# Tuning a nanobody against a bacterial DUF2283 protein

The target is a bacterial DUF2283 domain-containing protein.

Target sequence: MGVLNFYYDREADILYFSKGNPYAEQESQEIGNDLVVRLNPKTHEVEGLTILNFSGRFTDINAQPIPITAQMQLAST

Starting nanobody, numbered sequentially along its chain: QVQLVESGGGLVQAEGSLRLSCLVSGDFITAEDMGWYRQAPGKQREFVARIVGAEIIQYADSVRGRFTISKDNSKKTLYLQMGSLQPEDTAVYYCRLRSSGVYWGQGTQVTVSS

Co-folded model of the target and the binder:
């Protein structure tokens, strides 16, 4: 039930998207283009996305594809 | 609370080697990523090397093939082995760790003389 959070570390130039905090058993997988996902080790659900070298991606105004499929709904009250 | 202490900097001749260490007090294993950055006088801090997750390793183009990042979980220590050092590698080197927050060390000076 967690909402997505994002955090940009300007000095490292890394954007983090996450549901919850990192934990030791969480798996990390490089999915190309300086993208790393963190996965639940039991369900394989994506729990985080780390975008390395973030600021260099915006020399082009076109959309930047991320190879993840997602279900998106507004958080309910 | 997480604290980072760098060591191993110093003065070295060109083509020489140094090994930097970063001792982490606090939770080391849950870090999302950890790495080395450097700042030369009058320049912005720049990325050098990082470990993302357990074993994903990246290097800046300027150091690839000369520097090696590694870690020892039992000692809670991150390393940077620097070889074939050049005067352009002169900088303060900082350790960074991301876990529940972002933590930086105080830096260690590396000076490469020609």
């Amino acid at each position: 039930m967690g909402v997505l959070n994002f955090y940009y570390d300007r000095e490292a130039d890394i954007l983090y998207f996450s549901k919850g905090n990192p934990y030791a058993e969480q798996e990390s997988q490089e999915i190309g283009n300086d993208l790393v996902v963190r996965l639940n080790p039991k369900t394989h659900e994506v729990e985080g996305l780390t975008i390395l070298n973030f600021s260099g991606r915006f020399t082009d105004i076109n959309a930047q594809p991320i190879p993840i499929t997602a279900q998106m709904q507004l958080a309910s009250t | 609370q997480v604290q980072l202490v760098e060591s191993g900097g110093g003065l070295v001749q060109a083509e020489g080697s140094l090994r930097l260490s970063c001792l982490v007090s606090g939770d080391f294993i849950t870090a999302e990523d950890m790495g080395w950055y450097r700042q030369a006088p009058g320049k912005q801090r720049e990325f050098v090397a990082r470990i993302v997750g357990a074993e994903i390793i990246q290097y800046a183009d300027s150091v690839r093939g000369r520097f090696t990042i590694s870690k020892d979980n039992s000692k809670k220590t991150l390393y940077l082995q620097m070889g074939s050092l050049q005067p352009e590698d002169t900088a303060v080197y900082y350790c960074r760790l991301r876990s529940s927050g972002v933590y930086w060390g105080q830096g260690t000076q590396v000076t490469v003389s020609s």

Every structure and outcome here is a prediction, with no binding measurements behind it.

## Step 1: Asp33Glu

The nanobody's Asp33, in CDR1, rests against and hydrogen-bonds to target Tyr16. Lengthening it to glutamate is expected to help, so this variant becomes the parent, the design that later mutations build on. The contacts don't explain the gain: Glu33 lets go of Tyr16 and approaches the like-charged target Asp9.

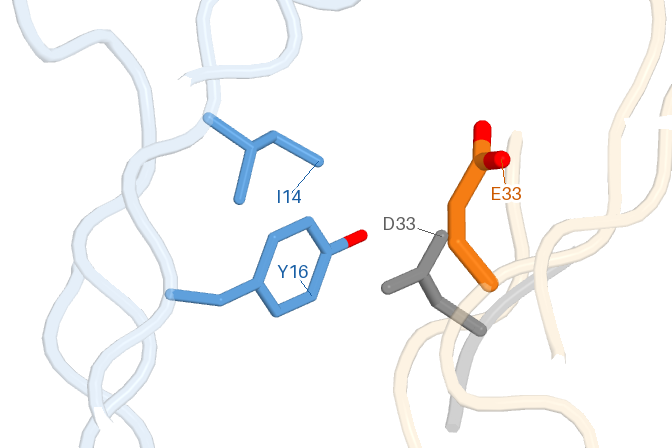
Asp33Glu, with the old side chain gray, the new one orange, and target Ile14 and Tyr16 blue. In every panel, a dashed line is a polar contact in that particular model; the text goes by what most predictions agree on, which may be fewer bonds.

## Step 2: Ile29Leu and Thr30Ser

Also in CDR1, Ile29 touches target Ala24, and Thr30 touches target Tyr23. These mutations are expected to help, and both are kept. Each new residue has the same partner as before, suggesting a subtle improvement in fit that could come from either.

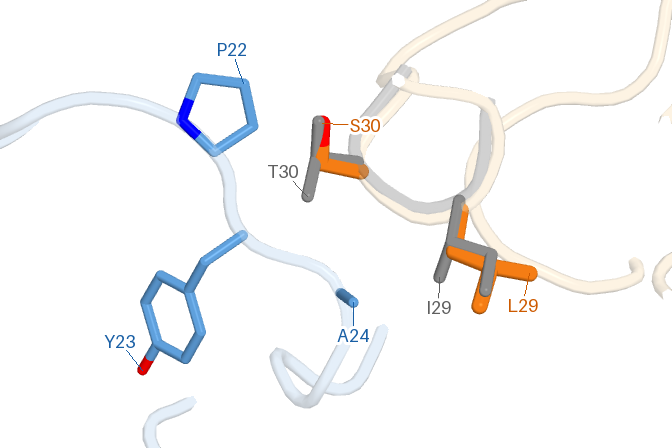
Ile29Leu and Thr30Ser beside target Pro22, Tyr23 and Ala24.

## Step 3: Gly53Asp

Gly53, in CDR2, only grazes target Ser28 and Arg38. Aspartate is expected to hurt, and the parent stands. Asp53 gains a salt bridge to target Arg38 and hydrogen bonds to target Ser28 and Thr50. However, binder Arg50 and Gln58 lose hydrogen bonds to target Asn53 and Asp34, which may outweigh those gains.

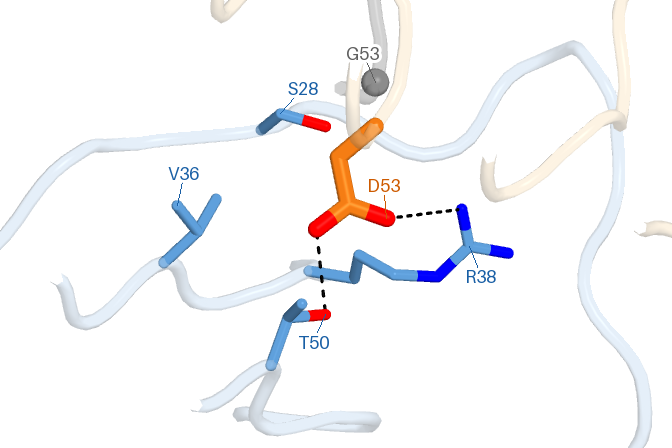
Gly53Asp among target Ser28, Val36, Arg38 and Thr50.

## Step 4: Glu32Leu and Arg98Asn

CDR1's Glu32 lies against target Tyr16 and Pro22, and CDR3's Arg98 against target Tyr7 and Tyr16. The pair is expected to make little difference and is not kept. Leu32 adds contact with target Tyr7 and Arg38, while Asn98 trades the tyrosines for a hydrogen bond to target Asp9. Gains and losses may cancel.

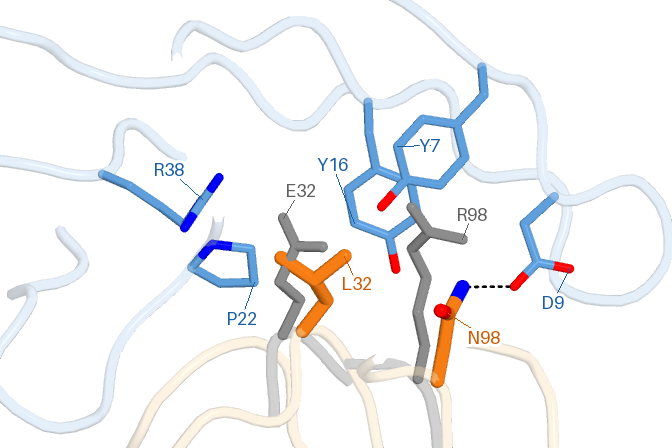
Glu32Leu and Arg98Asn with target Tyr7, Asp9, Tyr16, Pro22 and Arg38.

## Step 5: Ile56Val and Arg96Gly

CDR2's Ile56 touches target Glu30 and Val36, while CDR3's Arg96 forms a salt bridge with target Asp9. Shortening both is expected to hurt. Val56 keeps both partners, so the salt bridge that Gly96 cannot make is the likelier cause.

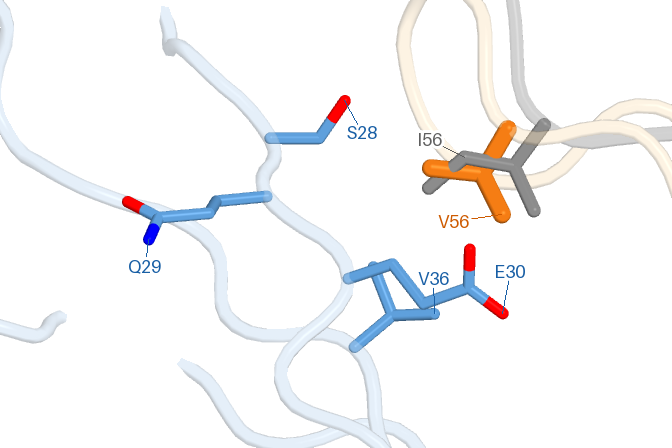
Ile56Val near target Ser28, Gln29, Glu30 and Val36.

## Step 6: Glu32Leu, Gly53Asp, Ile56Val and Arg98Asn

In the parent, Glu32 and Arg98 both touch target Tyr16, Gly53 skims target Arg38, and Ile56 meets target Glu30 and Val36. Together, these previously tried mutations are expected to help, and all four carry forward.

Asp53 again pairs with target Arg38, Asn98 hydrogen-bonds to both target Tyr7 and Asp9, and Leu32 and Val56 preserve the old contacts. The new polar links may explain the gain, though their value seems to depend on the surrounding residues.

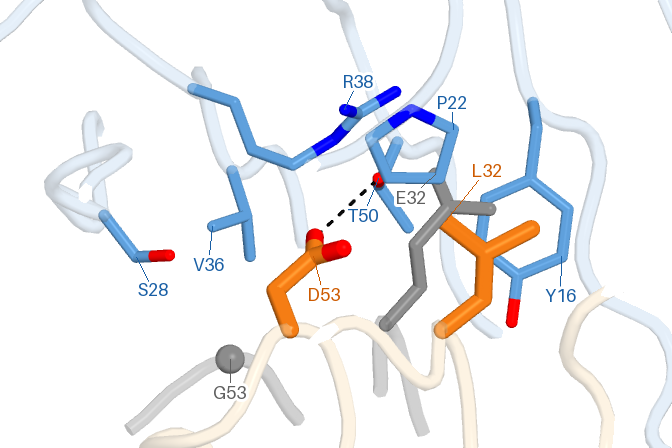
Gly53Asp and Glu32Leu with target Tyr16, Pro22, Ser28, Arg38 and Thr50.

## Step 7: Arg50Tyr and Val52Ile

In CDR2, Arg50 leans on target Ala12, and Val52 on target Ile14 and Leu52. This step is expected to hurt badly, and the variant cannot be placed reliably on the target. Crowding or the lost positive charge could be responsible.

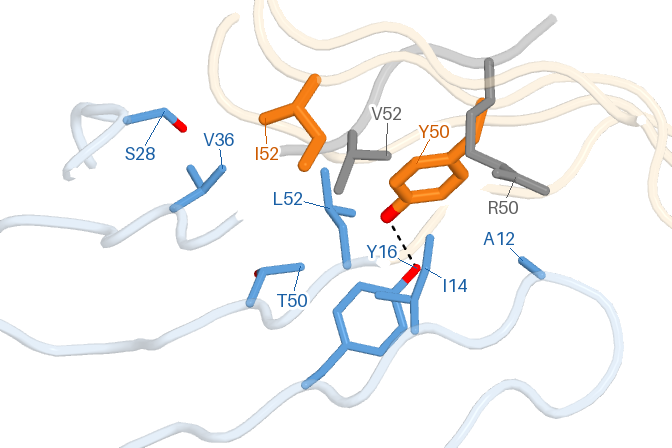
Arg50Tyr and Val52Ile near target Ala12, Ile14 and Leu52.

## Step 8: Leu29Trp and Asn98Leu

Leu29 contacts target Ala24, and Asn98 hydrogen-bonds to target Tyr7 and Asp9. Replacing them is expected to hurt greatly. Trp29 hardly reaches its old partner despite its size, and Leu98 settles against target Tyr16. Leucine's side chain cannot hydrogen-bond, which plausibly accounts for part of the loss.

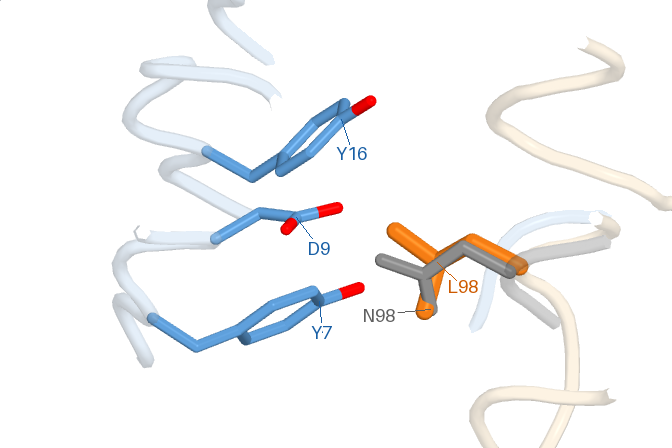
Asn98Leu beside target Tyr7, Asp9 and Tyr16.

## Step 9: Ser30Tyr and Val56Ser

Ser30 sits against target Tyr23, and Val56 against target Glu30 and Val36. The expected effect is roughly neutral, so the parent stays. Tyr30 reaches target Pro22 and Ser56 hydrogen-bonds to target Glu30, but lost contacts with target Ala24 and Val36 may offset these additions.

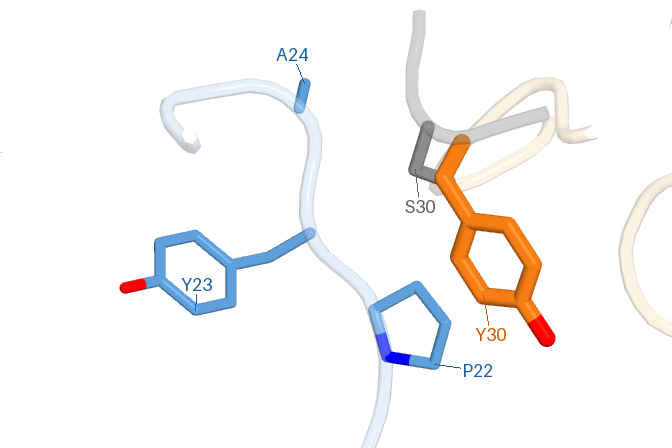
Ser30Tyr alongside target Pro22, Tyr23 and Ala24.

## Step 10: Asp53Ile, Ala54Gly, Val56Ile and Asn98Arg

Asp53 bonds to target Ser28, Arg38 and Thr50, while Ala54 has no steady partner. Val56 touches target Glu30 and Val36, and Asn98 engages target Tyr7 and Asp9. The combination is expected to hurt. Ile53 keeps the packing but loses the polar bonds, and a new salt bridge from Arg98 to target Asp9 apparently cannot compensate.

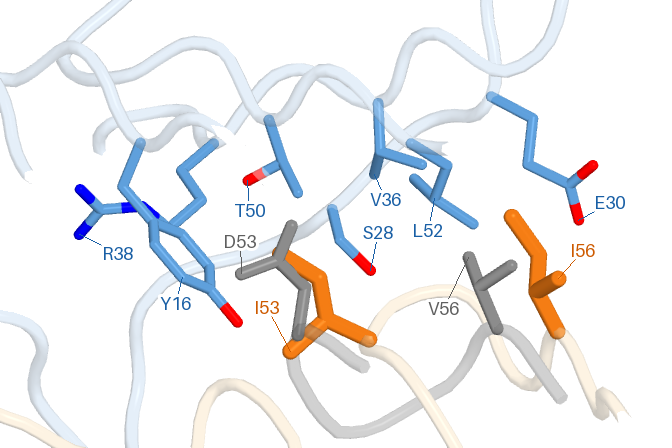
Asp53Ile and Val56Ile among target Glu30, Val36, Arg38, Thr50 and Leu52.

## Step 11: Asn98Arg

Here only Asn98, the partner of target Tyr7 and Asp9, reverts to arginine. That alone is expected to hurt. Arg98 lies against target Tyr7 and Tyr16 without either hydrogen bond, suggesting that a short amide suits this site better.

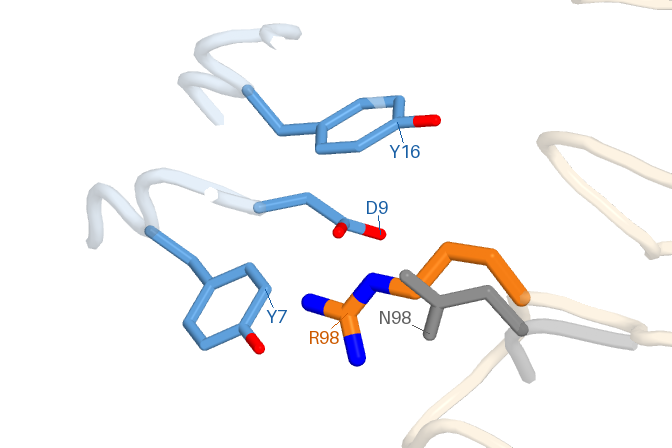
Asn98Arg with target Tyr7, Asp9 and Tyr16.

## Step 12: Leu29Ile, Arg50Ile, Glu55Asn and Gln58Ser

Leu29 and Arg50 touch target Ala24 and Ala12, respectively. In CDR2, Glu55 brushes target Ser28, and Gln58 brushes target Leu52 and Asn53. Mutating all four is expected to hurt severely, and no dependable binding arrangement emerges. Losing Arg50, as in step 7, is a suspect but is not isolated.

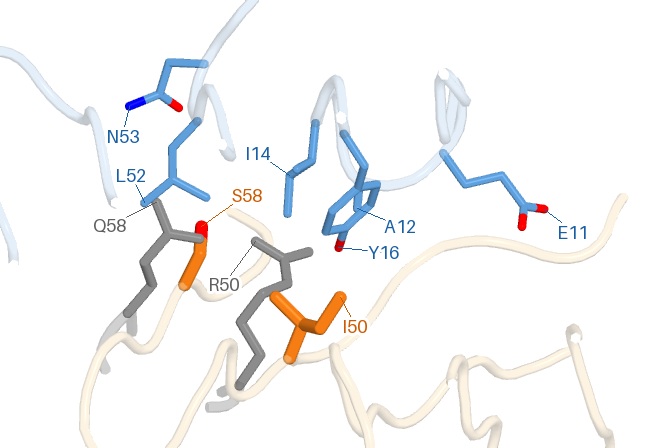
Arg50Ile and Gln58Ser near target Ala12, Ile14, Leu52 and Asn53.

## Step 13: Ser30Glu and Arg50Lys

Ser30 meets target Tyr23, and Arg50 meets target Ala12. These replacements are expected to hurt. Binder Glu30 retains the tyrosine contact, while Lys50 hydrogen-bonds to the backbone of target Ala12 and touches target Ile14. The contacts offer no clear explanation, though arginine's shape may matter beyond its charge.

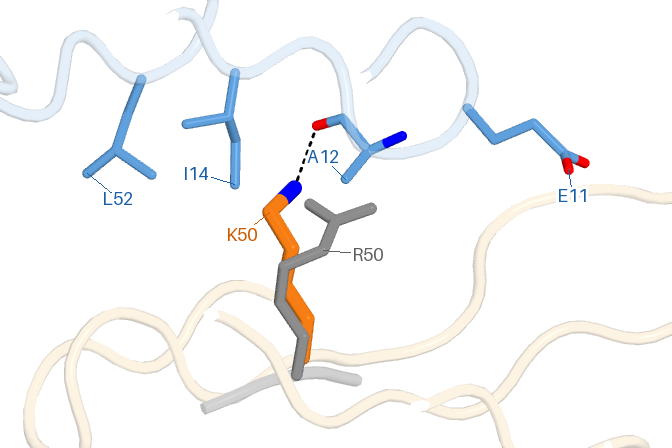
Arg50Lys beside target Glu11, Ala12, Ile14 and Leu52.

## Step 14: Met34Leu and Glu55Val

CDR1's Met34 makes no lasting target contact, and Glu55 only skims target Ser28. The pair is expected to help and gives the new parent. Val55 now rests on target Ser28, although Val56 loses target Val36. Removing a negative charge near target Glu30 may contribute, or Leu34, still off the interface, may act indirectly.

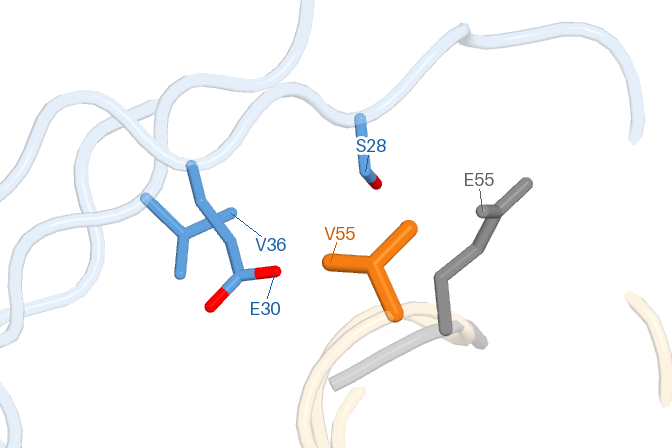
Glu55Val near target Ser28, Glu30 and Val36.

## Step 15: Ser30Ala and Val52Ile

Ser30 touches target Tyr23, and Val52 nestles against target Ile14 and Leu52. These small mutations are expected to hurt. The partners are unchanged, leaving the cause unclear: isoleucine may be too bulky, or serine's hydroxyl may be missed.

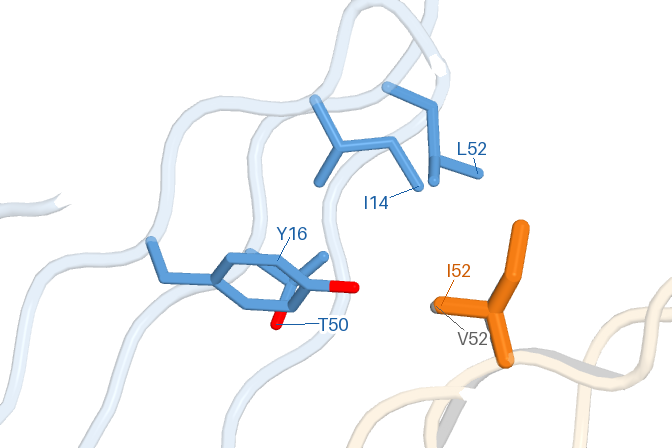
Val52Ile among target Ile14, Tyr16, Thr50 and Leu52.

## Step 16: Leu32Trp, Asp53Arg, Arg96Val and Asn98Met

Leu32 now contacts target Tyr7, Tyr16, Pro22 and Arg38. Asp53 pairs with that arginine, while Arg96 and Asn98 hold target Asp9. This set is expected to hurt sharply, with no trustworthy model of the complex. Likely reasons include removing two salt bridges and putting a positive charge beside target Arg38.

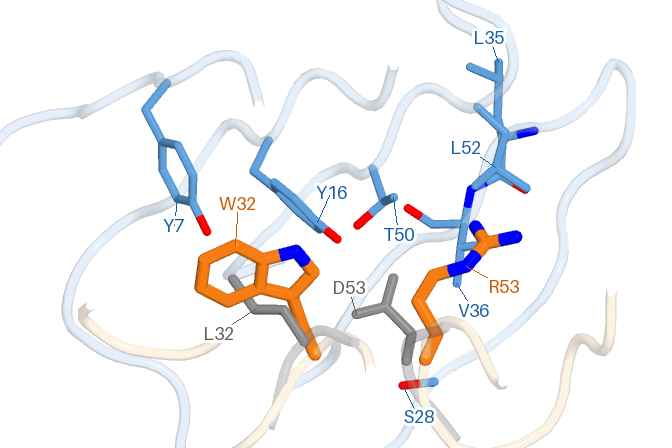
Asp53Arg and Leu32Trp, overlaid on the parent's pose, near target Tyr7, Tyr16, Ser28 and Thr50.

## Step 17: Arg50Phe and Asn98Glu

Arg50 touches target Ala12, and Asn98 hydrogen-bonds to target Asp9. The two mutations are expected to hurt substantially. Phe50 adds contact with target Ile14, but Glu98 brings a negative charge close to target Asp9, and framework Trp104 loses target Glu11. Both repulsion and the missing arginine could contribute.

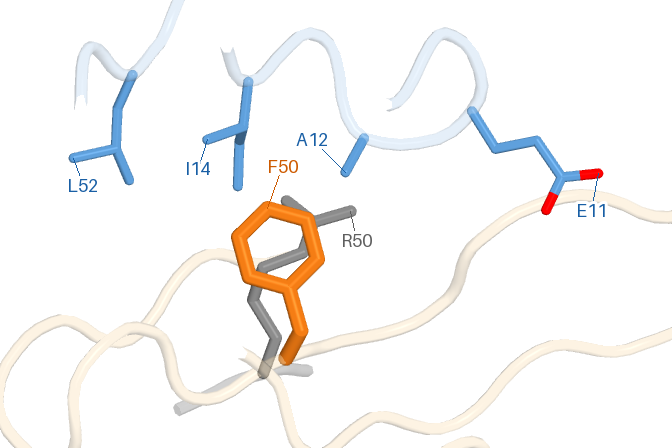
Arg50Phe beside target Glu11, Ala12, Ile14 and Leu52.

## What this target wants

The best design comes from step 14 and is predicted to be far better than the start, with moderate confidence in its modelled interface. It carries Ile29Leu, Thr30Ser, Glu32Leu, Asp33Glu, Met34Leu, Gly53Asp, Glu55Val, Ile56Val and Arg98Asn.

Final sequence: QVQLVESGGGLVQAEGSLRLSCLVSGDFLSALELGWYRQAPGKQREFVARIVDAVVIQYADSVRGRFTISKDNSKKTLYLQMGSLQPEDTAVYYCRLNSSGVYWGQGTQVTVSS

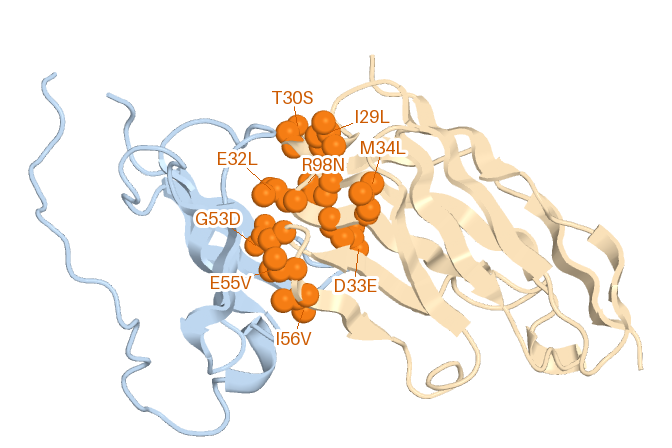
The final complex, with the target pale blue, the binder pale orange and mutated side chains as orange spheres.

The predictions favor complementary partners for the target's charges. Binder Arg96 and Asn98 serve target Asp9, and framework Arg45 pairs with target Glu11, which binder Tyr37 and Trp104 also touch. Binder Asp53 meets target Arg38, but is favored only alongside other mutations.

For packing, they favor modest side chains on the binder: Leu29 and Ser30 at target Ala24 and Tyr23, Leu32 against target Tyr7 and Tyr16, Val52 on target Ile14 and Leu52, and valines at 55 and 56.

They disfavor every tested variant that replaces binder Arg50 or Arg96 or enlarges Val52, although none of those mutations is tried alone. At binder position 98, they favor a short, neutral hydrogen-bonding side chain, while designs with arginine, a hydrophobic residue or an acid there fare worse.